The binder covers a surface made mostly of beta strands, with a helix and loop residues at its margins, on an ACT domain-containing protein from Alphaproteobacteria. The target sequence may represent just one domain of that protein.

Target: MATSNTNTGEAGTPENDGAPPVACFSVLTEADPSAVPRVLEIFALRDLIPSQIHVTRSGGDNVRAPESELTIDVQVSGVGRDASEAIARKLRAIICVHSVLTSERQPHSSL

Starting binder, a nanobody (VHH): EVQLQASGGGLVQAGGSLRLSCAASGRTRRLLGMAWFRQAPGKEREFVTAITWLAGFTSYTDSVKGRFTISRDNAKNTVYLEMNSLKPEDTAVYYCATLKGSGSLSGLKEEDIAYWGQGTQVTVSS

A model of the two together, with the target as the first chain:
């Protein structure tokens, strides 16, 4: 098995071996052609392959409008809290980035 | 500027349910997510739950986990809070809020909030 993402299941977990948590990075940027590549490079440099990437231009369809911005949501599995904070710090350092909100989806909730 | 209109509060018996809604209007272009906070009499306003706008990731304070569900309708710029198995301890004014996009969804504080709604009263009688 050549995957770098290893599930360490403990014996006796009920019905689920547990998918790794999914971290989401919600990034607000200027509507700049370089914004999406710069944001994604942060993940590539960490050898991370996002499971989903969603990009929406907020504020309408006029790319010349100064209030146009991009919302970039990057979802990545298998990233712990410390790694998420490190990634968020790198994202916030990108000049065109206004803000970064981190969140995570809990593993399966078979309570 | 963003305006937030919360509704759906009221009086309910313990064990009952309520559904709150909060509609955002104005300049909603920078909406990364929305949250619910609550303030009981004599207490500081506290985080309840939040949701990210695009992907719908959620976070809940421990005391409401499993009982409350946040959801959103992007087309209506609206978030909802379904509150089930209500307890007298849930009595508070509930405020919806928009997020600045600082920090983590699971650790939101008032400093992470861009705009606040007026609040809606929820009273849970025993």
């Amino acid at each position: 098995m050549a995957t770098s993402n290893t599930n360490t299941g403990e014996a006796g977990t009920p019905e689920n071996d547990g998918a790794p948590p999914v971290a989401c990075f919600s990034v607000l940027t200027e509507a700049d052609p370089s914004a999406v590549p710069r944001v994604l490079e942060i993940f590539a440099l960490r050898d991370l392959i996002p499971s989903q990437i969603h990009v929406t231009r907020s504020g309408g369809d006029n790319v010349r409008a100064p209030e146009s911005e991009l919302t970039i949501d990057v979802q990545v599995s298998g990233v712990g809290r410390d790694a998420s904070e490190a990634i968020a710090r790198k994202l916030r350092a990108i000049i065109c980035v206004h803000s970064v909100l981190t969140s995570e989806r809990q593993p399966h909730s078979s309570l | 500027e963003v305006q937030l209109q919360a509704s759906g509060g009221g009086l309910v018996q313990a064990g009952g349910s309520l559904r709150l809604s909060c509609a955002a209007s104005g300049r909603t272009r920078r909406l990364l997510g929305m949250a619910w906070f609550r303030q009981a009499p004599g207490k500081e306003r506290e985080f309840v739950t939040a949701i990210t706008w695009l992907a719908g990731f959620t976070s809940y304070t421990d005391s409401v986990k499993g009982r409350f569900t946040i959801s959103r309708d992007n087309a209506k710029n609206t978030v909802y809070l379904e509150m089930n198995s209500l307890k007298p301890e849930d009595t508070a004014v509930y405020y919806c809020a928009t997020l600045k996009g600082s920090g983590s969804l699971s650790g939101l504080k008032e400093e992470d909030i861009a705009y606040w709604g007026q609040g809606t009263q929820v009273t849970v009688s025993s």

Residues are numbered sequentially along each chain, not by an antibody scheme, and CDR1, CDR2 and CDR3 are the nanobody's binding loops. All structures and outcomes here are computed predictions, plausible but untested by experiment.

## Trial 1: L32Y

What happens when L32Y puts an aromatic ring in the binder's CDR1?

Result: Predicted binding is weaker, so leucine stays. L32 only grazes target S26, L28, T71 and S99. Tyrosine may be too bulky here, but the variant has no reliable pose to confirm that.

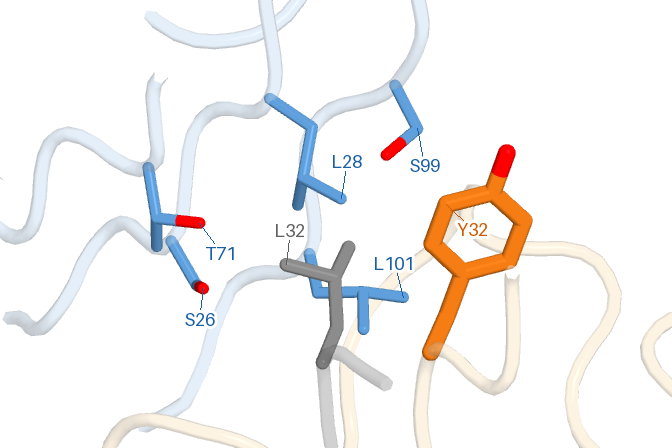
L32Y near target S26, L28, T71 and S99, with the old side chain gray, the new one orange and target residues blue. Each close-up shows one of several predicted models, with close polar atoms joined by dashes; the text goes by what most predictions agree on, which may be fewer bonds.

## Trial 2: L54S

How does a small polar side chain fare in CDR2, with L54S?

Result: The variant scores below the starting design and is dropped. Binder L54 rests against target T71 and D73. With serine the binder cannot be placed with confidence, plausibly because that packing is lost.

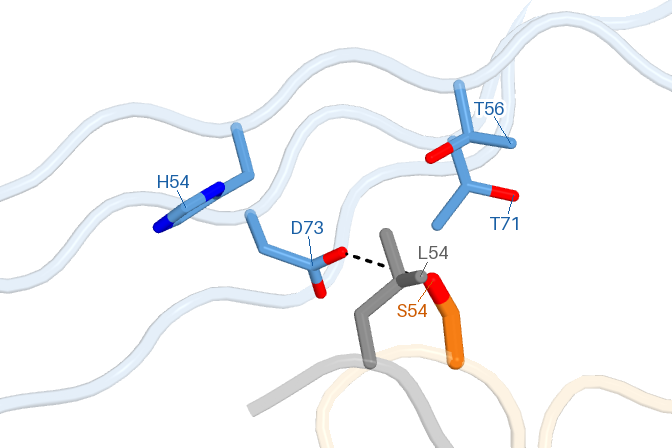
L54S beside target H54, T56, T71 and D73.

## Trial 3: G103V

What does G103V do by adding a branched side chain to CDR3?

Result: It is inferior by the score, and glycine remains. Binder G103 forms a backbone-to-backbone hydrogen bond with target T102. Valine may crowd or distort this pairing, though its own pose is uncertain.

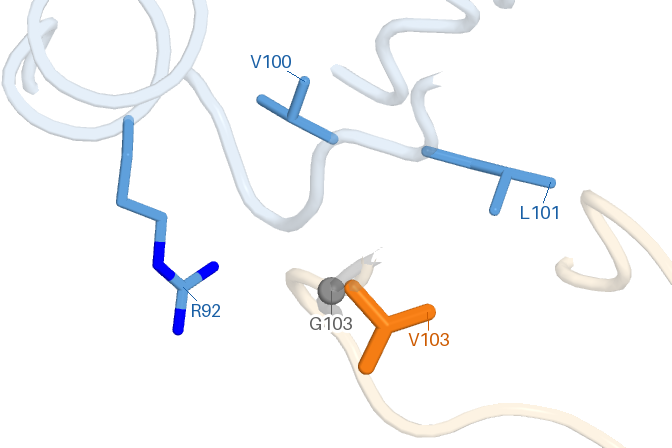
G103V with target R92, V100 and L101.

## Trial 4: G101R

What if G101R gives CDR3 a long, positively charged side chain?

Result: Predicted binding weakens, and the substitution is discarded. Binder G101 pairs its backbone with those of target V100 and L101. No dependable pose emerges for arginine, which may not fit so close an approach.

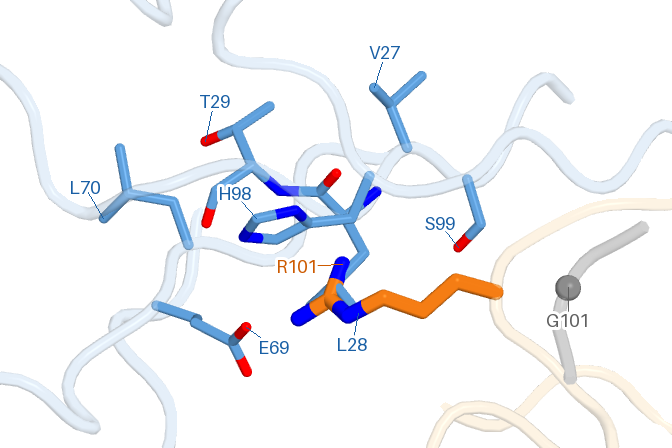
G101R laid onto the earlier design's pose, near target L28, E69, H98 and S99.

## Trial 5: L54W

How does the design respond to a large ring in CDR2, with L54W?

Result: Predicted binding is stronger, making this the best design so far. Where leucine lies against target T71 and D73, tryptophan packs against target H54 and D73 and hydrogen-bonds to that histidine. Its broad ring probably covers the strands more fully.

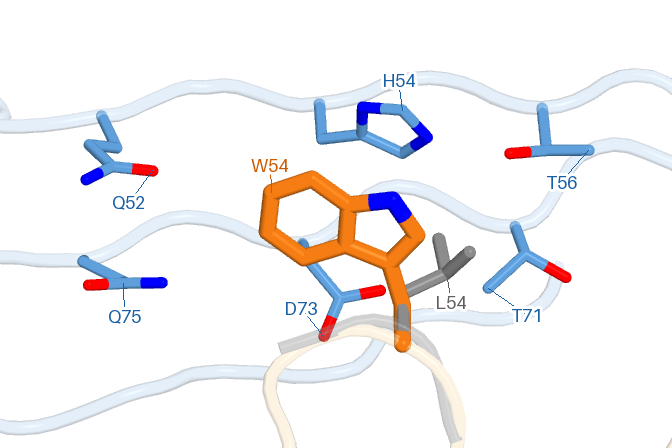
L54W among target H54, T56, T71 and D73.

## Trial 6: G33A

What does a methyl group in CDR1, from G33A, do for the W54 design?

Result: The two designs score about the same, so glycine is kept. Binder G33 has no consistent contact with the target, and alanine only brushes target L101.

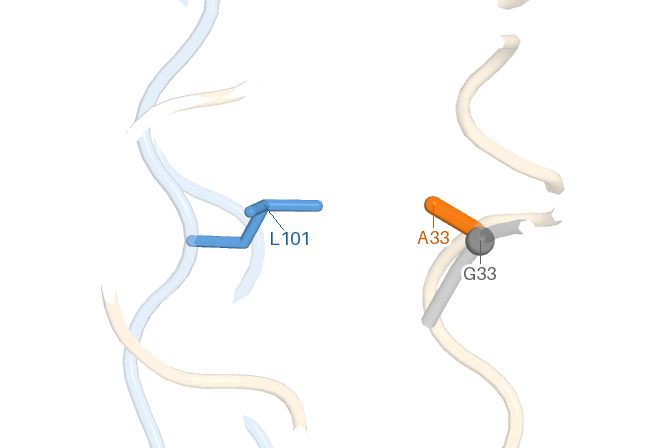
G33A next to target L101.

## Trial 7: L32G

What follows when L32G removes a CDR1 side chain?

Result: The variant scores far below the best design so far and is dropped. In the W54 design, binder L32 sits against target S26. Glycine cannot supply that packing and loosens the backbone, either of which might explain why no clear pose is found.

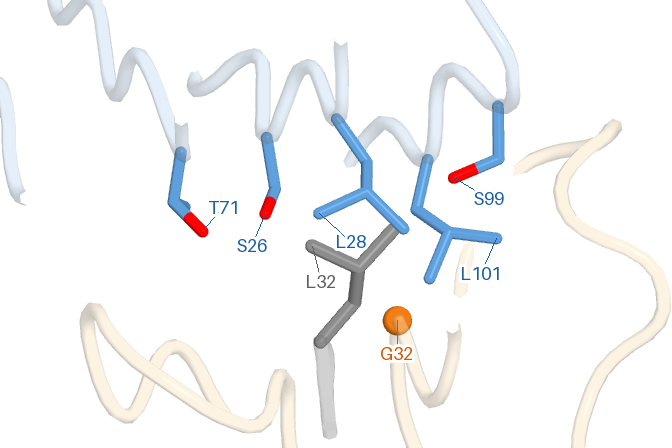
L32G near target S26, L28, T71 and L101.

## Trial 8: L99M

How does L99M, an exchange of hydrophobic residues in CDR3, turn out?

Result: Methionine is inferior by the score, so leucine stays. Binder L99 makes only glancing contact with target L101, and the variant's placement is uncertain. The contacts do not explain the loss.

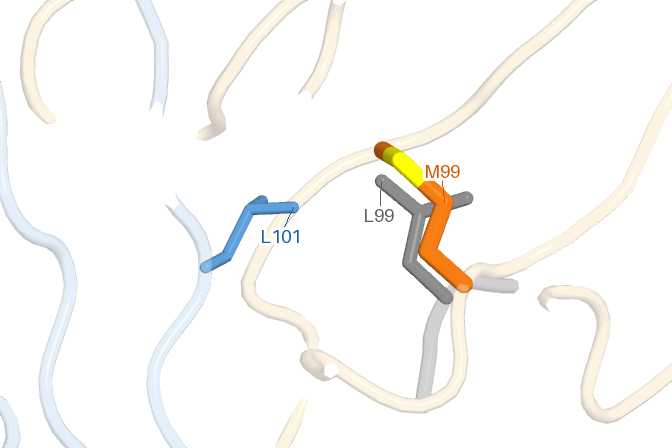
L99M beside target L101.

## Trial 9: S102D

What is the effect of a negative charge in CDR3, through S102D?

Result: The variant scores above the best design so far, and D102 is carried forward with W54. Serine just skims target V100 and L101. Aspartate packs against target R92 and S99, forms a salt bridge with R92 and hydrogen-bonds to the V100 backbone.

Nearby, the backbone of binder G101 gains a hydrogen bond to target S99, and that of binder G103 pairs with the backbone of target V100. The charge pair likely helps anchor the loop along the strand.

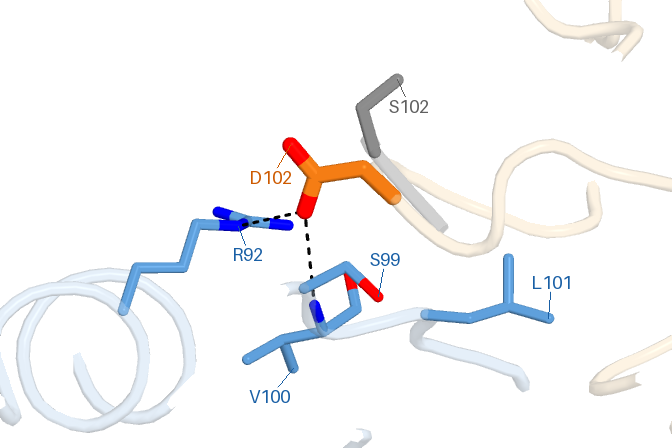
S102D with target R92, S99, V100 and L101.

## Trial 10: W54T

What happens when W54T trades the CDR2 ring for a short, branched side chain?

Result: Predicted binding is much weaker, and tryptophan is retained. Binder W54 now spans target H54, T56, T71 and D73, while threonine reaches only T56 and T71.

Binder L32 also loses target T71, and binder F57 loses target V22 and S103. New packing by binder A55 and F57 on target D73, and binder L105 on target L101, apparently does not compensate.

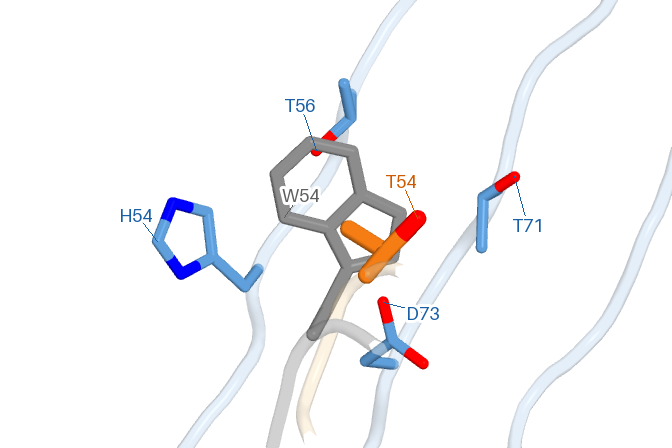
W54T facing target H54, T56, T71 and D73.

## Trial 11: F57R

How does F57R fare, replacing an aromatic CDR2 residue with a charged one?

Result: It is far inferior by the score and is not kept. Binder F57 nestles among target V22, C24, Q75, S103, E104 and R105. The variant docks differently, its arginine hydrogen-bonding to the backbones of target R92, I94 and V97. This suggests that the ring helps hold the original orientation.

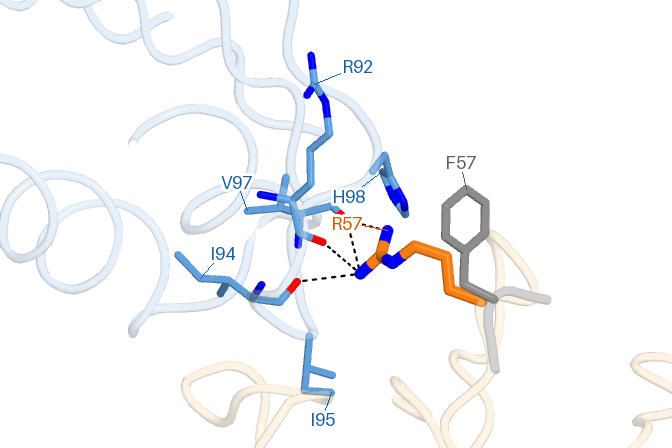
F57R, with the old binder laid onto the new pose, near target R92, I94 and V97.

## Trial 12: R29T

What does R29T change by taking a positive charge out of CDR1?

Result: Predicted binding is about the same, and arginine stays. Binder R29 contacts target S58 and forms salt bridges with E67 and E69, whereas threonine merely grazes S58. Binder R30 also loses target L28, and binder W54 loses target D73. The salt bridges may add little, as is common when water competes for the charges.

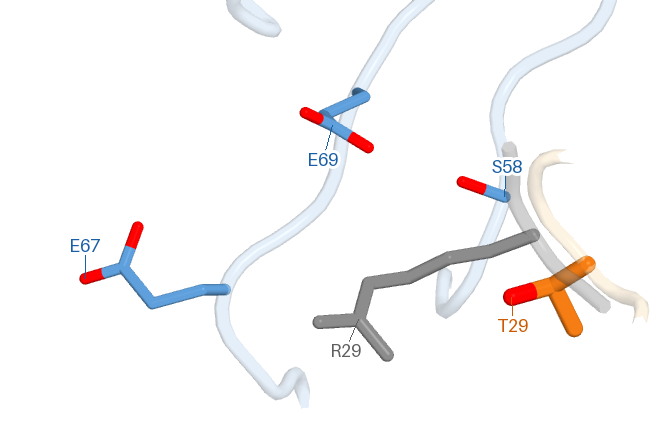
R29T beside target S58, E67 and E69.

## Trial 13: W54S

What does W54S do by placing a small hydroxyl-bearing residue in CDR2?

Result: It scores far below the best design so far, so W54 remains. Serine hydrogen-bonds to target T56 and D73 and touches T71, but gives up the ring's wider packing. Binder L32 and F57 lose the same contacts as with threonine.

Binder R29 gains packing on target E67, and binder R30 gains packing and a hydrogen bond with target H98. These additions seem a poor exchange for a large side chain.

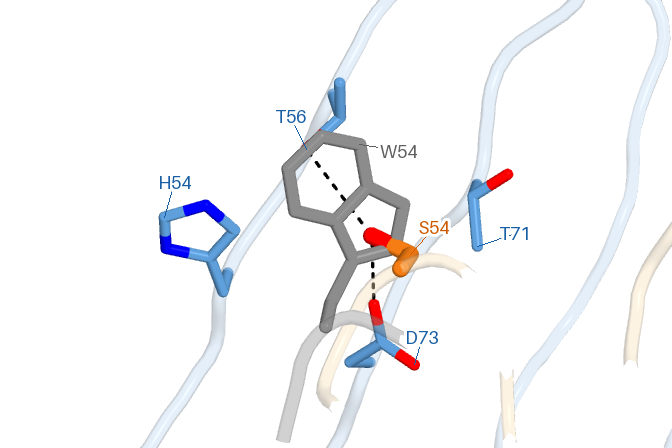
W54S among target H54, T56, T71 and D73.

## Trial 14: G33A

How does G33A behave in the design carrying both W54 and D102?

Result: It is superior by the score and becomes the best design so far. Alanine again brushes target L101, where glycine makes no lasting contact. Binder A55 gains packing on target D73, while binder L32 loses target T71 and binder W54 loses target H54 and D73.

These contacts do not clearly explain the gain. The earlier tie lacked D102, so the effect may depend on that background.

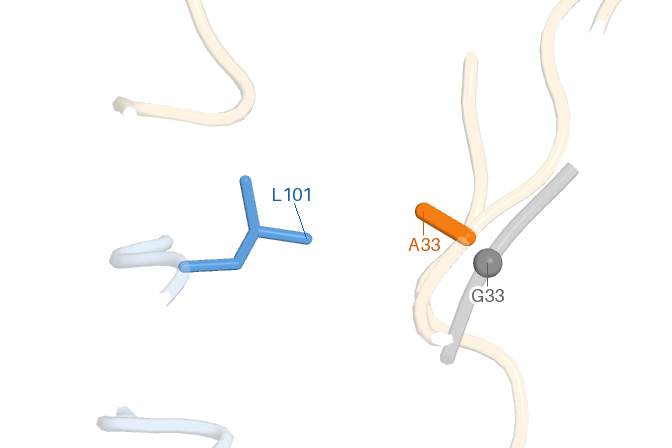
G33A alongside target L101.

## Trial 15: F57Y

What comes of adding a hydroxyl to a CDR2 ring, with F57Y?

Result: Predicted binding is weaker, so phenylalanine is kept. Tyrosine holds on to target C24 and Q75 but loses V22, S103, E104 and R105, while binder R29 gains a backbone hydrogen bond to target S58. The extra polar group may stop the ring from seating fully.

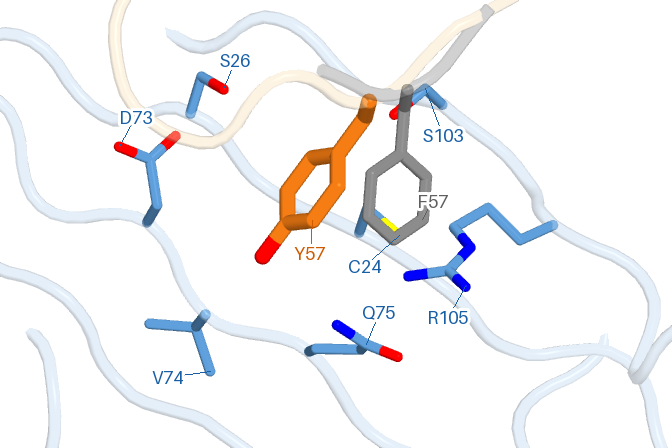
F57Y near target C24, Q75, S103 and R105.

## Trial 16: G103Y

What if G103Y brings an aromatic side chain into CDR3?

Result: The variant is far inferior by the score and is discarded. Binder G103 hydrogen-bonds through its backbone to target V100 and T102, and tyrosine yields no trustworthy pose. As with valine, a side chain probably obstructs this close pairing.

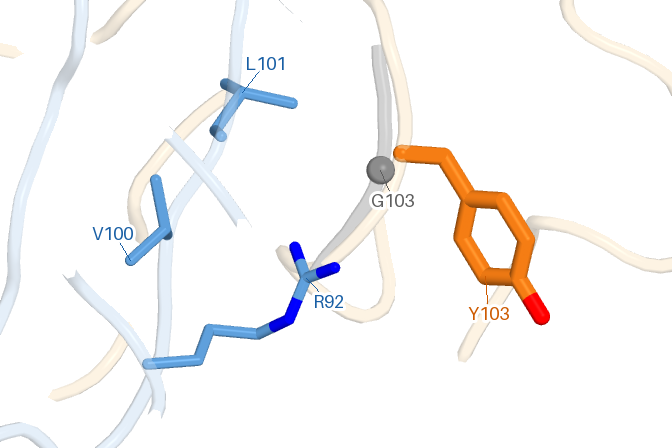
G103Y with target R92, V100 and L101.

## The final design

The best design overall carries G33A, L54W and S102D. It scores far above the start, and its interface is predicted with moderate confidence.

Final sequence: EVQLQASGGGLVQAGGSLRLSCAASGRTRRLLAMAWFRQAPGKEREFVTAITWWAGFTSYTDSVKGRFTISRDNAKNTVYLEMNSLKPEDTAVYYCATLKGDGSLSGLKEEDIAYWGQGTQVTVSS

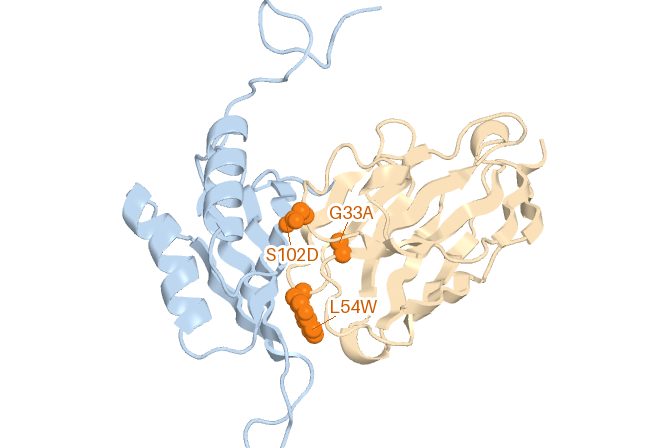
The final complex, with the target pale blue, the binder pale orange and the side chains changed by G33A, L54W and S102D as orange spheres.

The predictions favor a binder that lays aromatic CDR2 side chains across the target's strands. Binder position 54 does best with tryptophan, over target T56 and T71, and poorly with serine or threonine. Position 57 prefers phenylalanine, in the patch around target V22 and C24, to the more polar tyrosine or arginine.

In CDR3, they favor backbone pairing along target V100 to T102, with aspartate at binder position 102 meeting target R92. Binder positions 101 and 103 are best left as glycine, since the larger residues tried all weaken predicted binding.

Elsewhere on the binder, the predictions support leucine at 32 over tyrosine or glycine, leucine at 99 over methionine, and alanine at 33 once W54 and D102 are present. The charge at binder position 29 appears dispensable.